# Substitutions in an antibody Fv against DSY3086

The target is UPF0751 protein DSY3086 from Desulfitobacterium hafniense.

Target sequence: MKLAIIGGYNFERHSKSMGKLKNIELRFHDGVPKKNNKKVLENLIKDTDCVIIVQMVCSHSSMWDAKDVARKYNKKIYYSQAKGLASVLTMIEKEHGIRTA

Starting Fv, numbered sequentially along each chain: VH: QVQLQQSGPRLVRPSQTLSLTCAISGDSISNENALNSWIRQSPSRGLEWLGRTYYPPTWSNDYAVSVKSRITVNPDTSRNQFTLQLNSVTPEDTALYYCARVVRHYSGDDSTLDFYWGQGTLVTVSS VL: QSALTQPASVSGSPGQSITISCTGTSSDDGGLNNVNWYQQHPDKAPKVLLYEVNKRASGVSSRFSGSKSGNTASLTISGLQAEDQADYHCSSEIGGVGDVFGGGTKLTVL

Folding the sequences together gives this model.
Amino acid sequence: MKLAIIGGYNFERHSKSMGKLKNIELRFHDGVPKKNNKKVLENLIKDTDCVIIVQMVCSHSSMWDAKDVARKYNKKIYYSQAKGLASVLTMIEKEHGIRTA
Amino acid sequence: QVQLQQSGPRLVRPSQTLSLTCAISGDSISNENALNSWIRQSPSRGLEWLGRTYYPPTWSNDYAVSVKSRITVNPDTSRNQFTLQLNSVTPEDTALYYCARVVRHYSGDDSTLDFYWGQGTLVTVSS
Amino acid sequence: QSALTQPASVSGSPGQSITISCTGTSSDDGGLNNVNWYQQHPDKAPKVLLYEVNKRASGVSSRFSGSKSGNTASLTISGLQAEDQADYHCSSEIGGVGDVFGGGTKLTVL
Repeated sequence: MKLAIIGGYNFERHSKSMGKLKNIELRFHDGVPKKNNKKVLENLIKDTDCVIIVQMVCSHSSMWDAKDVARKYNKKIYYSQAKGLASVLTMIEKEHGIRTA
Repeated sequence: QVQLQQSGPRLVRPSQTLSLTCAISGDSISNENALNSWIRQSPSRGLEWLGRTYYPPTWSNDYAVSVKSRITVNPDTSRNQFTLQLNSVTPEDTALYYCARVVRHYSGDDSTLDFYWGQGTLVTVSS
Repeated sequence: QSALTQPASVSGSPGQSITISCTGTSSDDGGLNNVNWYQQHPDKAPKVLLYEVNKRASGVSSRFSGSKSGNTASLTISGLQAEDQADYHCSSEIGGVGDVFGGGTKLTVL
């Protein structure tokens, strides 16, 4: 299962400290707008199974562009106010009936 | 037509909480393509974005680092309004306070933004 | 001061073109994203002129145009008119913390 995670403070760094994850591949955008940000998000999202928007640490322009791209490619969108990546993974485990640890 | 109407006190004593309200007419505060913000303006610091509240399926807030420890922006969906609370104010919080709203509209593959401002409330923080 | 630097003042004569700059503090990757421009007359709320660098807000004259190159955004006002005398502000999204404003530029029409 491939997830695009948009936003979150240091989630990519935290993912590396979690050890090997089962049944899941994570792709990260830190929620900070990049040059050609909509295209960056398109390349990140188009081949994923779903999109997670971490609302606490995500610019509104990145959130809006991620929503647009997810809708264009018919991707399921989840919204999370989680402060940590582990909480996001727990939500996905519950929603899809999988274990990642 | 969308309009923003501000209300709240004009004089607040130091150490108290500054509270302002912005009432929205002509659109729902729960519009997923809208952001509701508080912005202030002072001669010494110019325009300052303070924070916002917005509704994807779950209400969310972002706050400026300079006020993050003291600010709360709350939606009130039943009254179609949002509030500013700024705790522990000092004379440096004296400013002209605006509420503002941006709404994104889609037109085919393009989007446009509409912008709305309240009338402004001059808040003086003084003994 | 402000994370976005604007000149304190600019001036021009009626019919001329003027440009107001807005420069971010980072030079590494072009810096500025989602730049807005605002016009503010005395005792009035700011009015959005441009958003997303170069898109005009509804009802804004085509005399107002915007551009960005590297870490600098620019507002250009062509065919300068007396009513263009106002304060002009820029803003940008930086670091996912919401909007940051420039210090403002006073435009005087001579």

All structures and binding outcomes here are computed predictions, not measurements.

## Step 1: VH threonine 58 to histidine

Problem: Does CDR-H2 benefit from a ring here?

Solution: The variant ranks about the same, so the starting design remains the incumbent. VH Thr58 only grazes target Gln55 and Gln81, and histidine cannot be placed reliably.

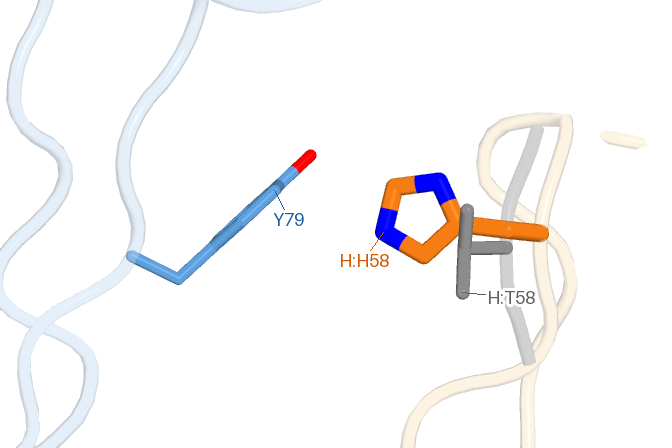
VH threonine 58 to histidine, overlaid near target Tyr79, with the old side chain gray, the new orange and the target blue. Only one of the repeated predictions is pictured each time, with dashes for its possible hydrogen bonds; only those that persist from model to model count as bonds in the text.

## Step 2: VH arginine 52 to histidine and arginine 104 to leucine

Problem: What happens when CDR-H2 and CDR-H3 each swap out an arginine?

Solution: Predicted affinity is essentially unchanged, and the incumbent stays. VH His52 loses the hydrogen bond to target His60, while VH Leu104 keeps target Trp64 but forfeits salt bridges to Asp65 and Asp68. New hydrogen bonds in a shifted pose may compensate.

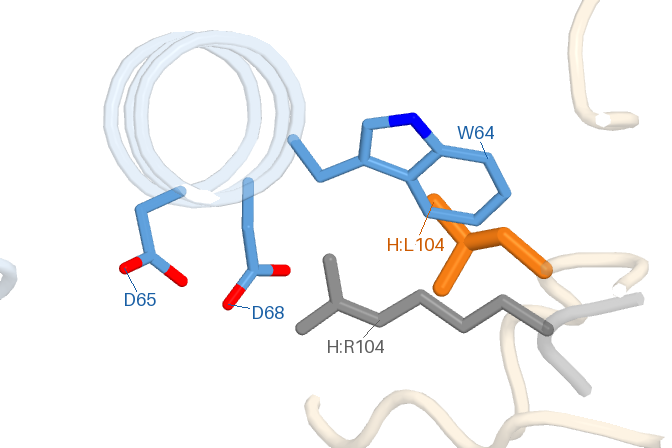
VH arginine 104 to leucine, with target Trp64, Asp65 and Asp68.

## Step 3: VH asparagine 33 to glutamine and serine 60 to asparagine

Problem: Do longer polar side chains suit CDR-H1 and CDR-H2?

Solution: The calculation has no clear preference, and neither is kept. VH residue 33 still skims target Trp64 and Lys67. As the pose moves, VH Asn60 bonds to the backbone of serine's partner, target Gln55, and rests against Met56.

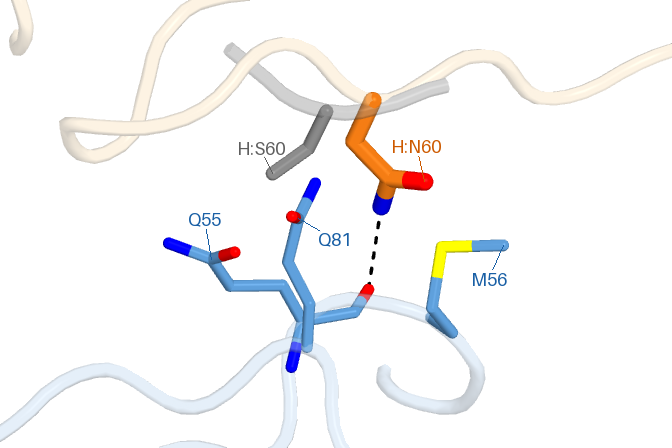
VH serine 60 to asparagine, with target Gln55, Met56 and Gln81.

## Step 4: VL aspartate 29 to glutamate

Problem: How does a longer acid fare in CDR-L1?

Solution: It probably ranks worse and is dropped. VL Asp29 has no consistent target partner and glutamate's placement is uncertain, so the contacts offer no explanation.

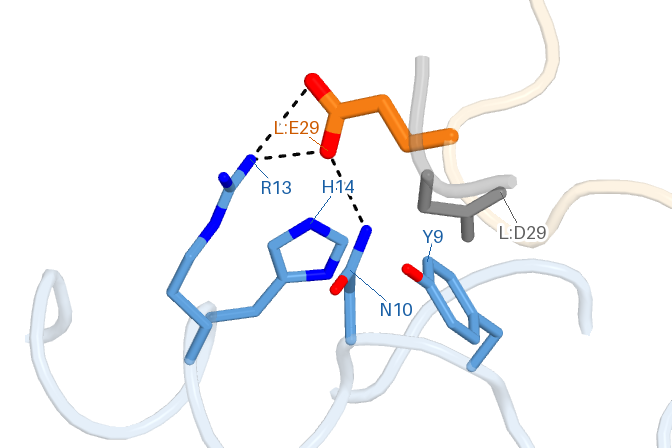
VL aspartate 29 to glutamate, overlaid near target Tyr9 and Arg13.

## Step 5: VH tryptophan 59 to histidine and arginine 104 to phenylalanine

Problem: What about a smaller ring in CDR-H2 and a new one in CDR-H3?

Solution: The pair is strongly disfavored by the calculation and discarded. Phenylalanine cannot reproduce arginine's salt bridges to target Asp65 and Asp68, but neither could leucine in step 2. VH Trp59 only brushed target Gln81, and without a reliable new pose the cause remains open.

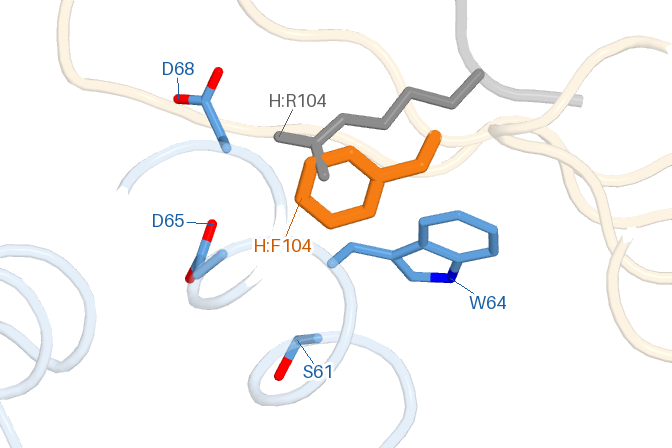
VH arginine 104 to phenylalanine, with target Trp64, Asp65 and Asp68.

## Step 6: VH serine 60 to asparagine

Problem: What does this CDR-H2 substitution do alone?

Solution: It ranks level with the incumbent, which stays. The pose shifts and the hydrogen bond to target Gln55 moves to that residue's backbone, apparently an even trade.

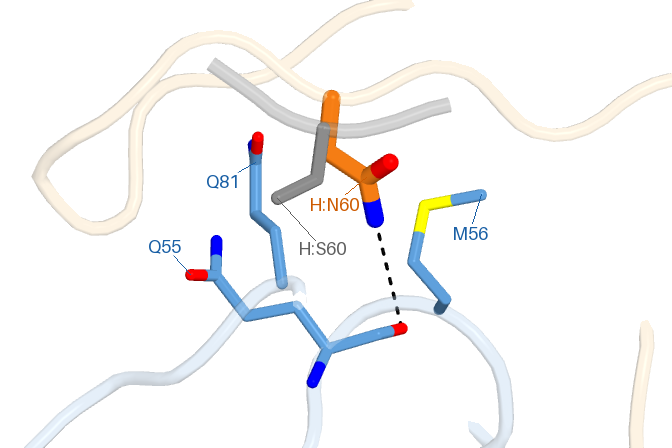
VH serine 60 to asparagine, with target Gln55, Met56 and Gln81.

## Step 7: VH glutamate 32 to leucine and proline 56 to glutamine

Problem: Should CDR-H1 become more hydrophobic and CDR-H2 more polar?

Solution: This combination is expected to reduce affinity and is set aside. VH Pro56 lay against target Tyr79, and VH Glu32 near target Lys67 and Arg71. Losing nonpolar contact or charge attraction could matter, but the new pose is too uncertain to tell.

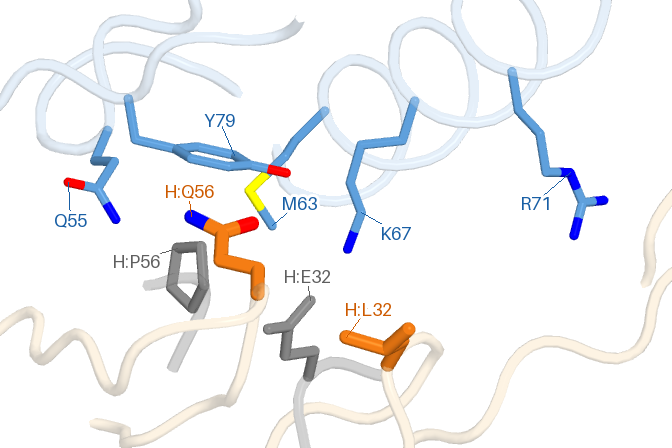
VH glutamate 32 to leucine and proline 56 to glutamine, with target Lys67, Arg71 and Tyr79.

## Step 8: VH serine 60 to tyrosine

Problem: Does an aromatic side chain suit this CDR-H2 position?

Solution: The ranking hardly moves, and serine stays. In a shifted pose, tyrosine exchanges the hydrogen bond to target Gln55 for packing against Tyr79, suggesting a tolerant position.

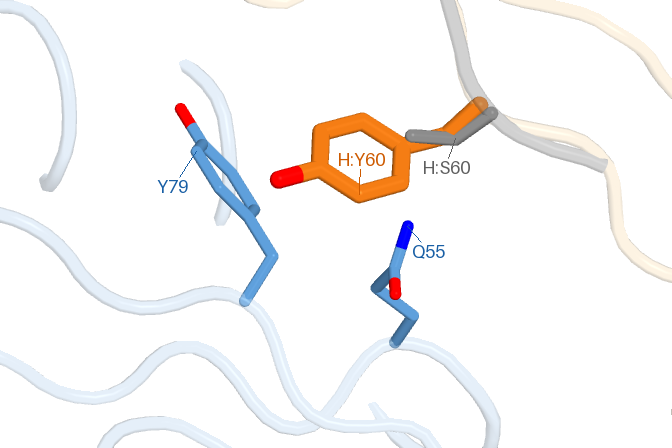
VH serine 60 to tyrosine, overlaid near target Gln55 and Tyr79.

## Step 9: VH proline 56 to leucine and tryptophan 59 to histidine

Problem: How do these two CDR-H2 substitutions fare together?

Solution: They are expected to enhance affinity, and both enter the incumbent. Where proline met only target Tyr79, VH Leu56 also reaches target Met63 and Lys67, and its backbone bonds to Tyr79. VH His59 has no lasting contact. Leucine's broader packing is a plausible cause, though the pose shifts and neither substitution is tested alone.

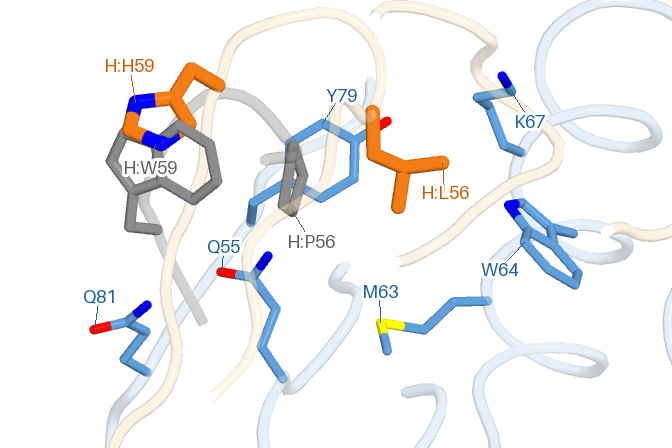
VH proline 56 to leucine and tryptophan 59 to histidine, with target Met63, Lys67, Tyr79 and Gln81.

## Step 10: VH glutamate 32 to aspartate

Problem: Does the length of this CDR-H1 acid matter?

Solution: Predicted affinity holds steady, and glutamate remains. Aspartate keeps the salt bridge to target Lys67 and adds one to Arg71, perhaps offset by hydrogen bonds lost at target Gln55.

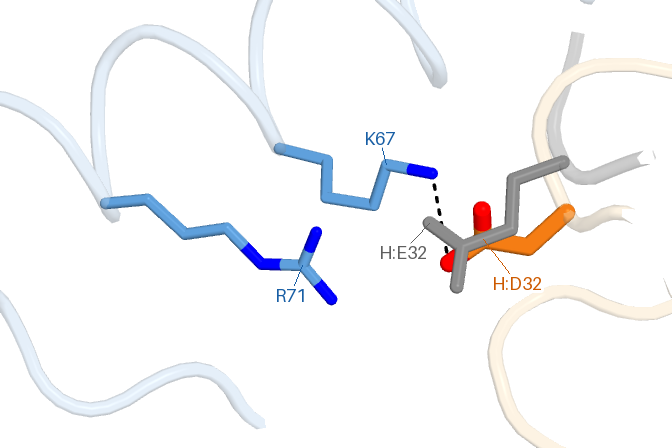
VH glutamate 32 to aspartate, with target Lys67 and Arg71.

## Step 11: VL glycine 95 to isoleucine

Problem: What does a branched hydrophobic side chain do in CDR-L3?

Solution: The variant ranks far better and becomes the incumbent. Glycine scarcely reached target Val57, whereas isoleucine nestles against Val32, Val57, Cys58 and Ser59. Burying this largely nonpolar patch likely drives the gain, alongside a new hydrogen bond from VL Asn34 to target Ser61.

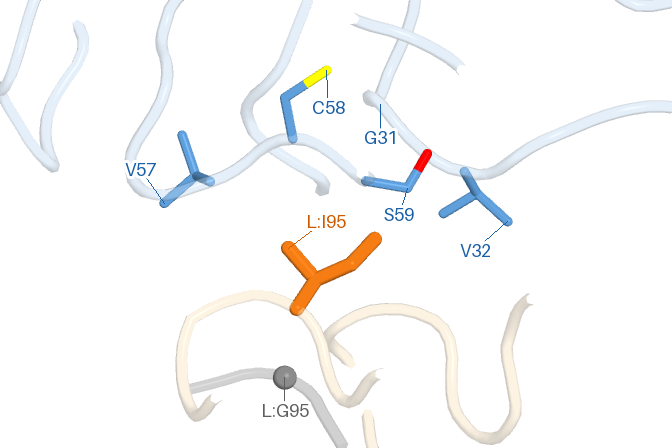
VL glycine 95 to isoleucine, overlaid near target Val32, Val57, Cys58 and Ser59.

## Step 12: VH arginine 104 to tryptophan and tyrosine 106 to glutamine

Problem: Does relocating an aromatic ring within CDR-H3 help?

Solution: The calculation disfavors the pair, so neither is kept. VH Trp104 contacts target Trp64, Asp65 and Asp68 without salt bridges, and VH Gln106 leaves target Asp68 for Lys38. CDR-H2 also loses contacts with target Gln55 and Tyr79, so the cost may be distributed.

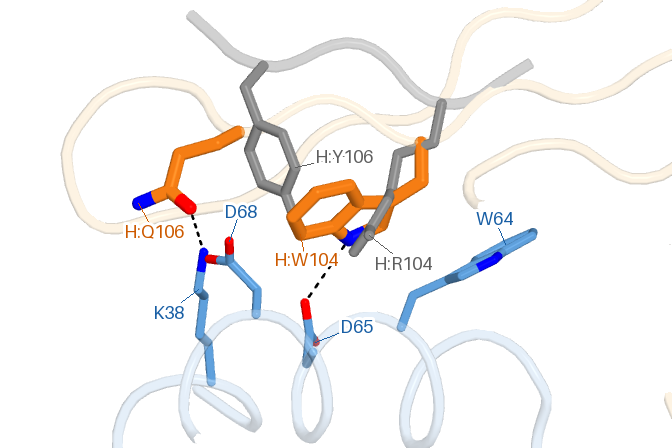
VH arginine 104 to tryptophan and tyrosine 106 to glutamine, with target Lys38, Trp64, Asp65 and Asp68.

## Step 13: VH serine 60 to asparagine and VL aspartate 29 to glutamate

Problem: How do these CDR-H2 and CDR-L1 substitutions behave on the current incumbent?

Solution: They rank about even with it and are not adopted. VH residue 60 switches its hydrogen bond from target Gln55 to Gln81, and VL Glu29 settles against target Tyr9. A lost salt bridge to target Lys67 may cancel any gain.

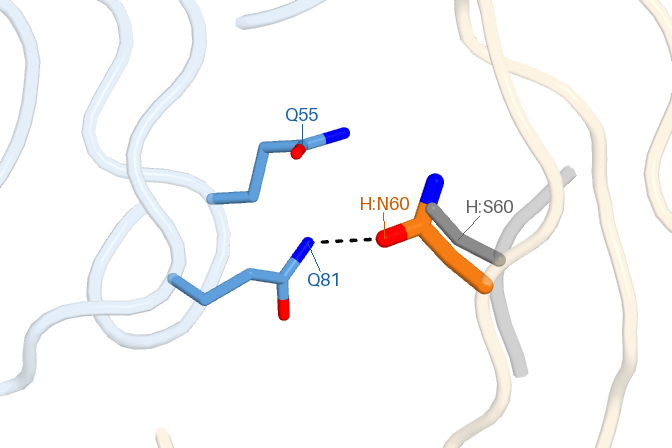
VH serine 60 to asparagine, with target Gln55 and Gln81.

## Step 14: VH glutamate 32 to aspartate and serine 60 to valine

Problem: What if a shorter CDR-H1 acid accompanies a nonpolar CDR-H2 residue?

Solution: Little change in affinity is expected, and the incumbent stands. Either acid bridges to target Lys67 and Arg71. Valine replaces serine's bond to target Gln55 with packing against Gln81, again suggesting that bond is dispensable.

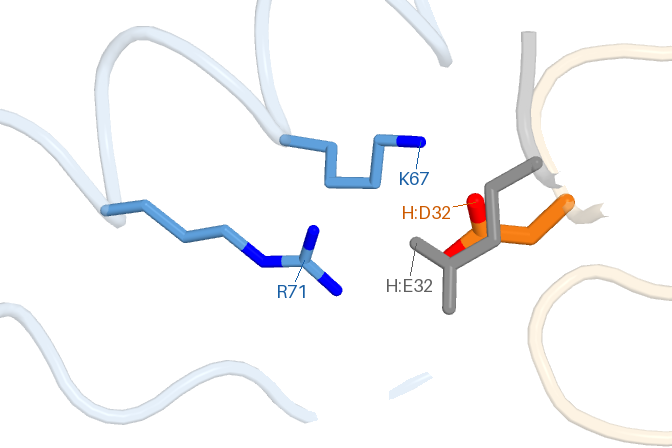
VH glutamate 32 to aspartate, with target Lys67 and Arg71.

## Step 15: VH tyrosine 106 to histidine and VL glutamate 93 to tyrosine

Problem: Do different rings suit CDR-H3 and CDR-L3?

Solution: The pair is expected to reduce affinity sharply and is dropped. VH His106 bonds to target Lys38 instead of Asp68. VL Tyr93 bonds to the target backbone at Cys58 instead of His60, and VH Leu35 loses target Trp64. Tyrosine's bulk may disturb this region, though its effect is not isolated.

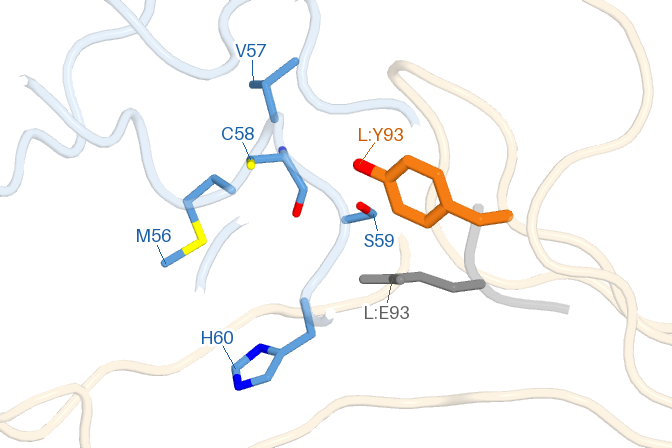
VL glutamate 93 to tyrosine, with target Cys58, Ser59 and His60.

## Step 16: VH alanine 34 to tyrosine and leucine 56 to isoleucine

Problem: What comes of more bulk in CDR-H1 and different branching in CDR-H2?

Solution: The design ranks worse, leaving the incumbent in place. Like alanine, VH Tyr34 hardly engages target Trp64. VH Ile56 keeps target Met63 and Tyr79 but loses Lys67, so leucine's shape may fit better, although either substitution could be responsible.

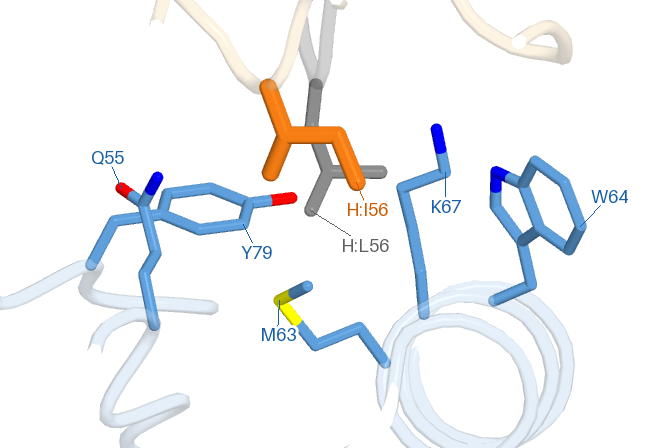
VH leucine 56 to isoleucine, with target Met63, Lys67 and Tyr79.

## Step 17: VH proline 57 to glutamate and tyrosine 106 to serine

Problem: How does an acid in CDR-H2 combine with a smaller CDR-H3 residue?

Solution: The pair is slightly favored by the calculation, and both carry forward. VH Glu57 lies against target Tyr79 as proline did, while VH Ser106 gives up the bond to target Asp68. The small gain may arise elsewhere, through new contacts with target Met63, Lys67 and Gln81.

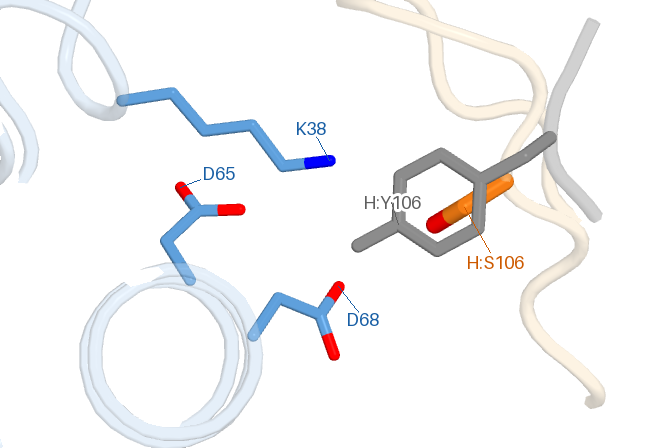
VH tyrosine 106 to serine, with target Lys38, Asp65 and Asp68.

## Step 18: VH leucine 56 to aspartate and VL glycine 30 to tyrosine

Problem: What about a charge in CDR-H2 and a ring in CDR-L1?

Solution: Together they rank worse, and neither is kept. VH Asp56 forms a salt bridge with target Lys67 but loses Met63, while VL Tyr30 packs against target Tyr9 and Val32, which glycine only skimmed. Lost hydrophobic contact at Met63 may outweigh these additions.

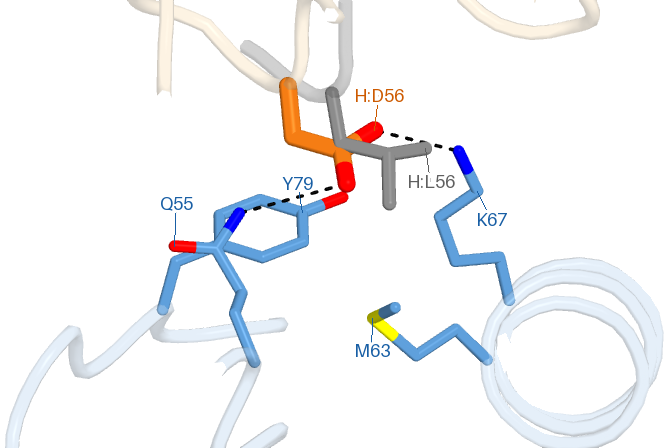
VH leucine 56 to aspartate, with target Met63, Lys67 and Tyr79.

## The final design and what the target wants

The design from step 17 is the overall best and ranks far better than the start. It carries VH Leu56, Glu57, His59 and Ser106, plus VL Ile95.

Final sequence: VH: QVQLQQSGPRLVRPSQTLSLTCAISGDSISNENALNSWIRQSPSRGLEWLGRTYYLETHSNDYAVSVKSRITVNPDTSRNQFTLQLNSVTPEDTALYYCARVVRHSSGDDSTLDFYWGQGTLVTVSS VL: QSALTQPASVSGSPGQSITISCTGTSSDDGGLNNVNWYQQHPDKAPKVLLYEVNKRASGVSSRFSGSKSGNTASLTISGLQAEDQADYHCSSEIIGVGDVFGGGTKLTVL

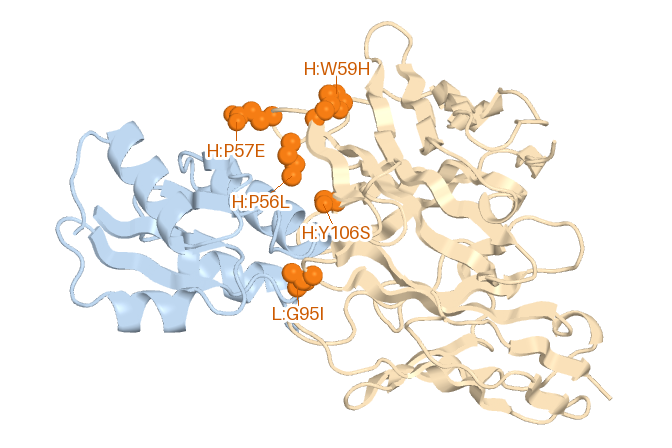
The final complex, with the target pale blue, the binder pale orange and side chains that differ from the start as orange spheres.

The predictions favor hydrophobic coverage of two patches. The clearest case is isoleucine at VL 95, against target Val32, Val57, Cys58 and Ser59. Leucine at VH 56, against target Met63, Lys67 and Tyr79, is supported only by paired substitutions.

Around these, the modelled interface places VH Leu35 and Tyr54 against target His60, an acid at VH 32 near target Arg71, and VL Glu93 at the backbone of target His60. VH Arg104 covers target Trp64 and pairs with Asp65 and Asp68. VH 60 accepts varied side chains, and VH 106 can be small.

The calculations argue against aromatics at VH 104 or VL 93, and against polar or beta-branched residues at VH 56, though each was tried only alongside another substitution.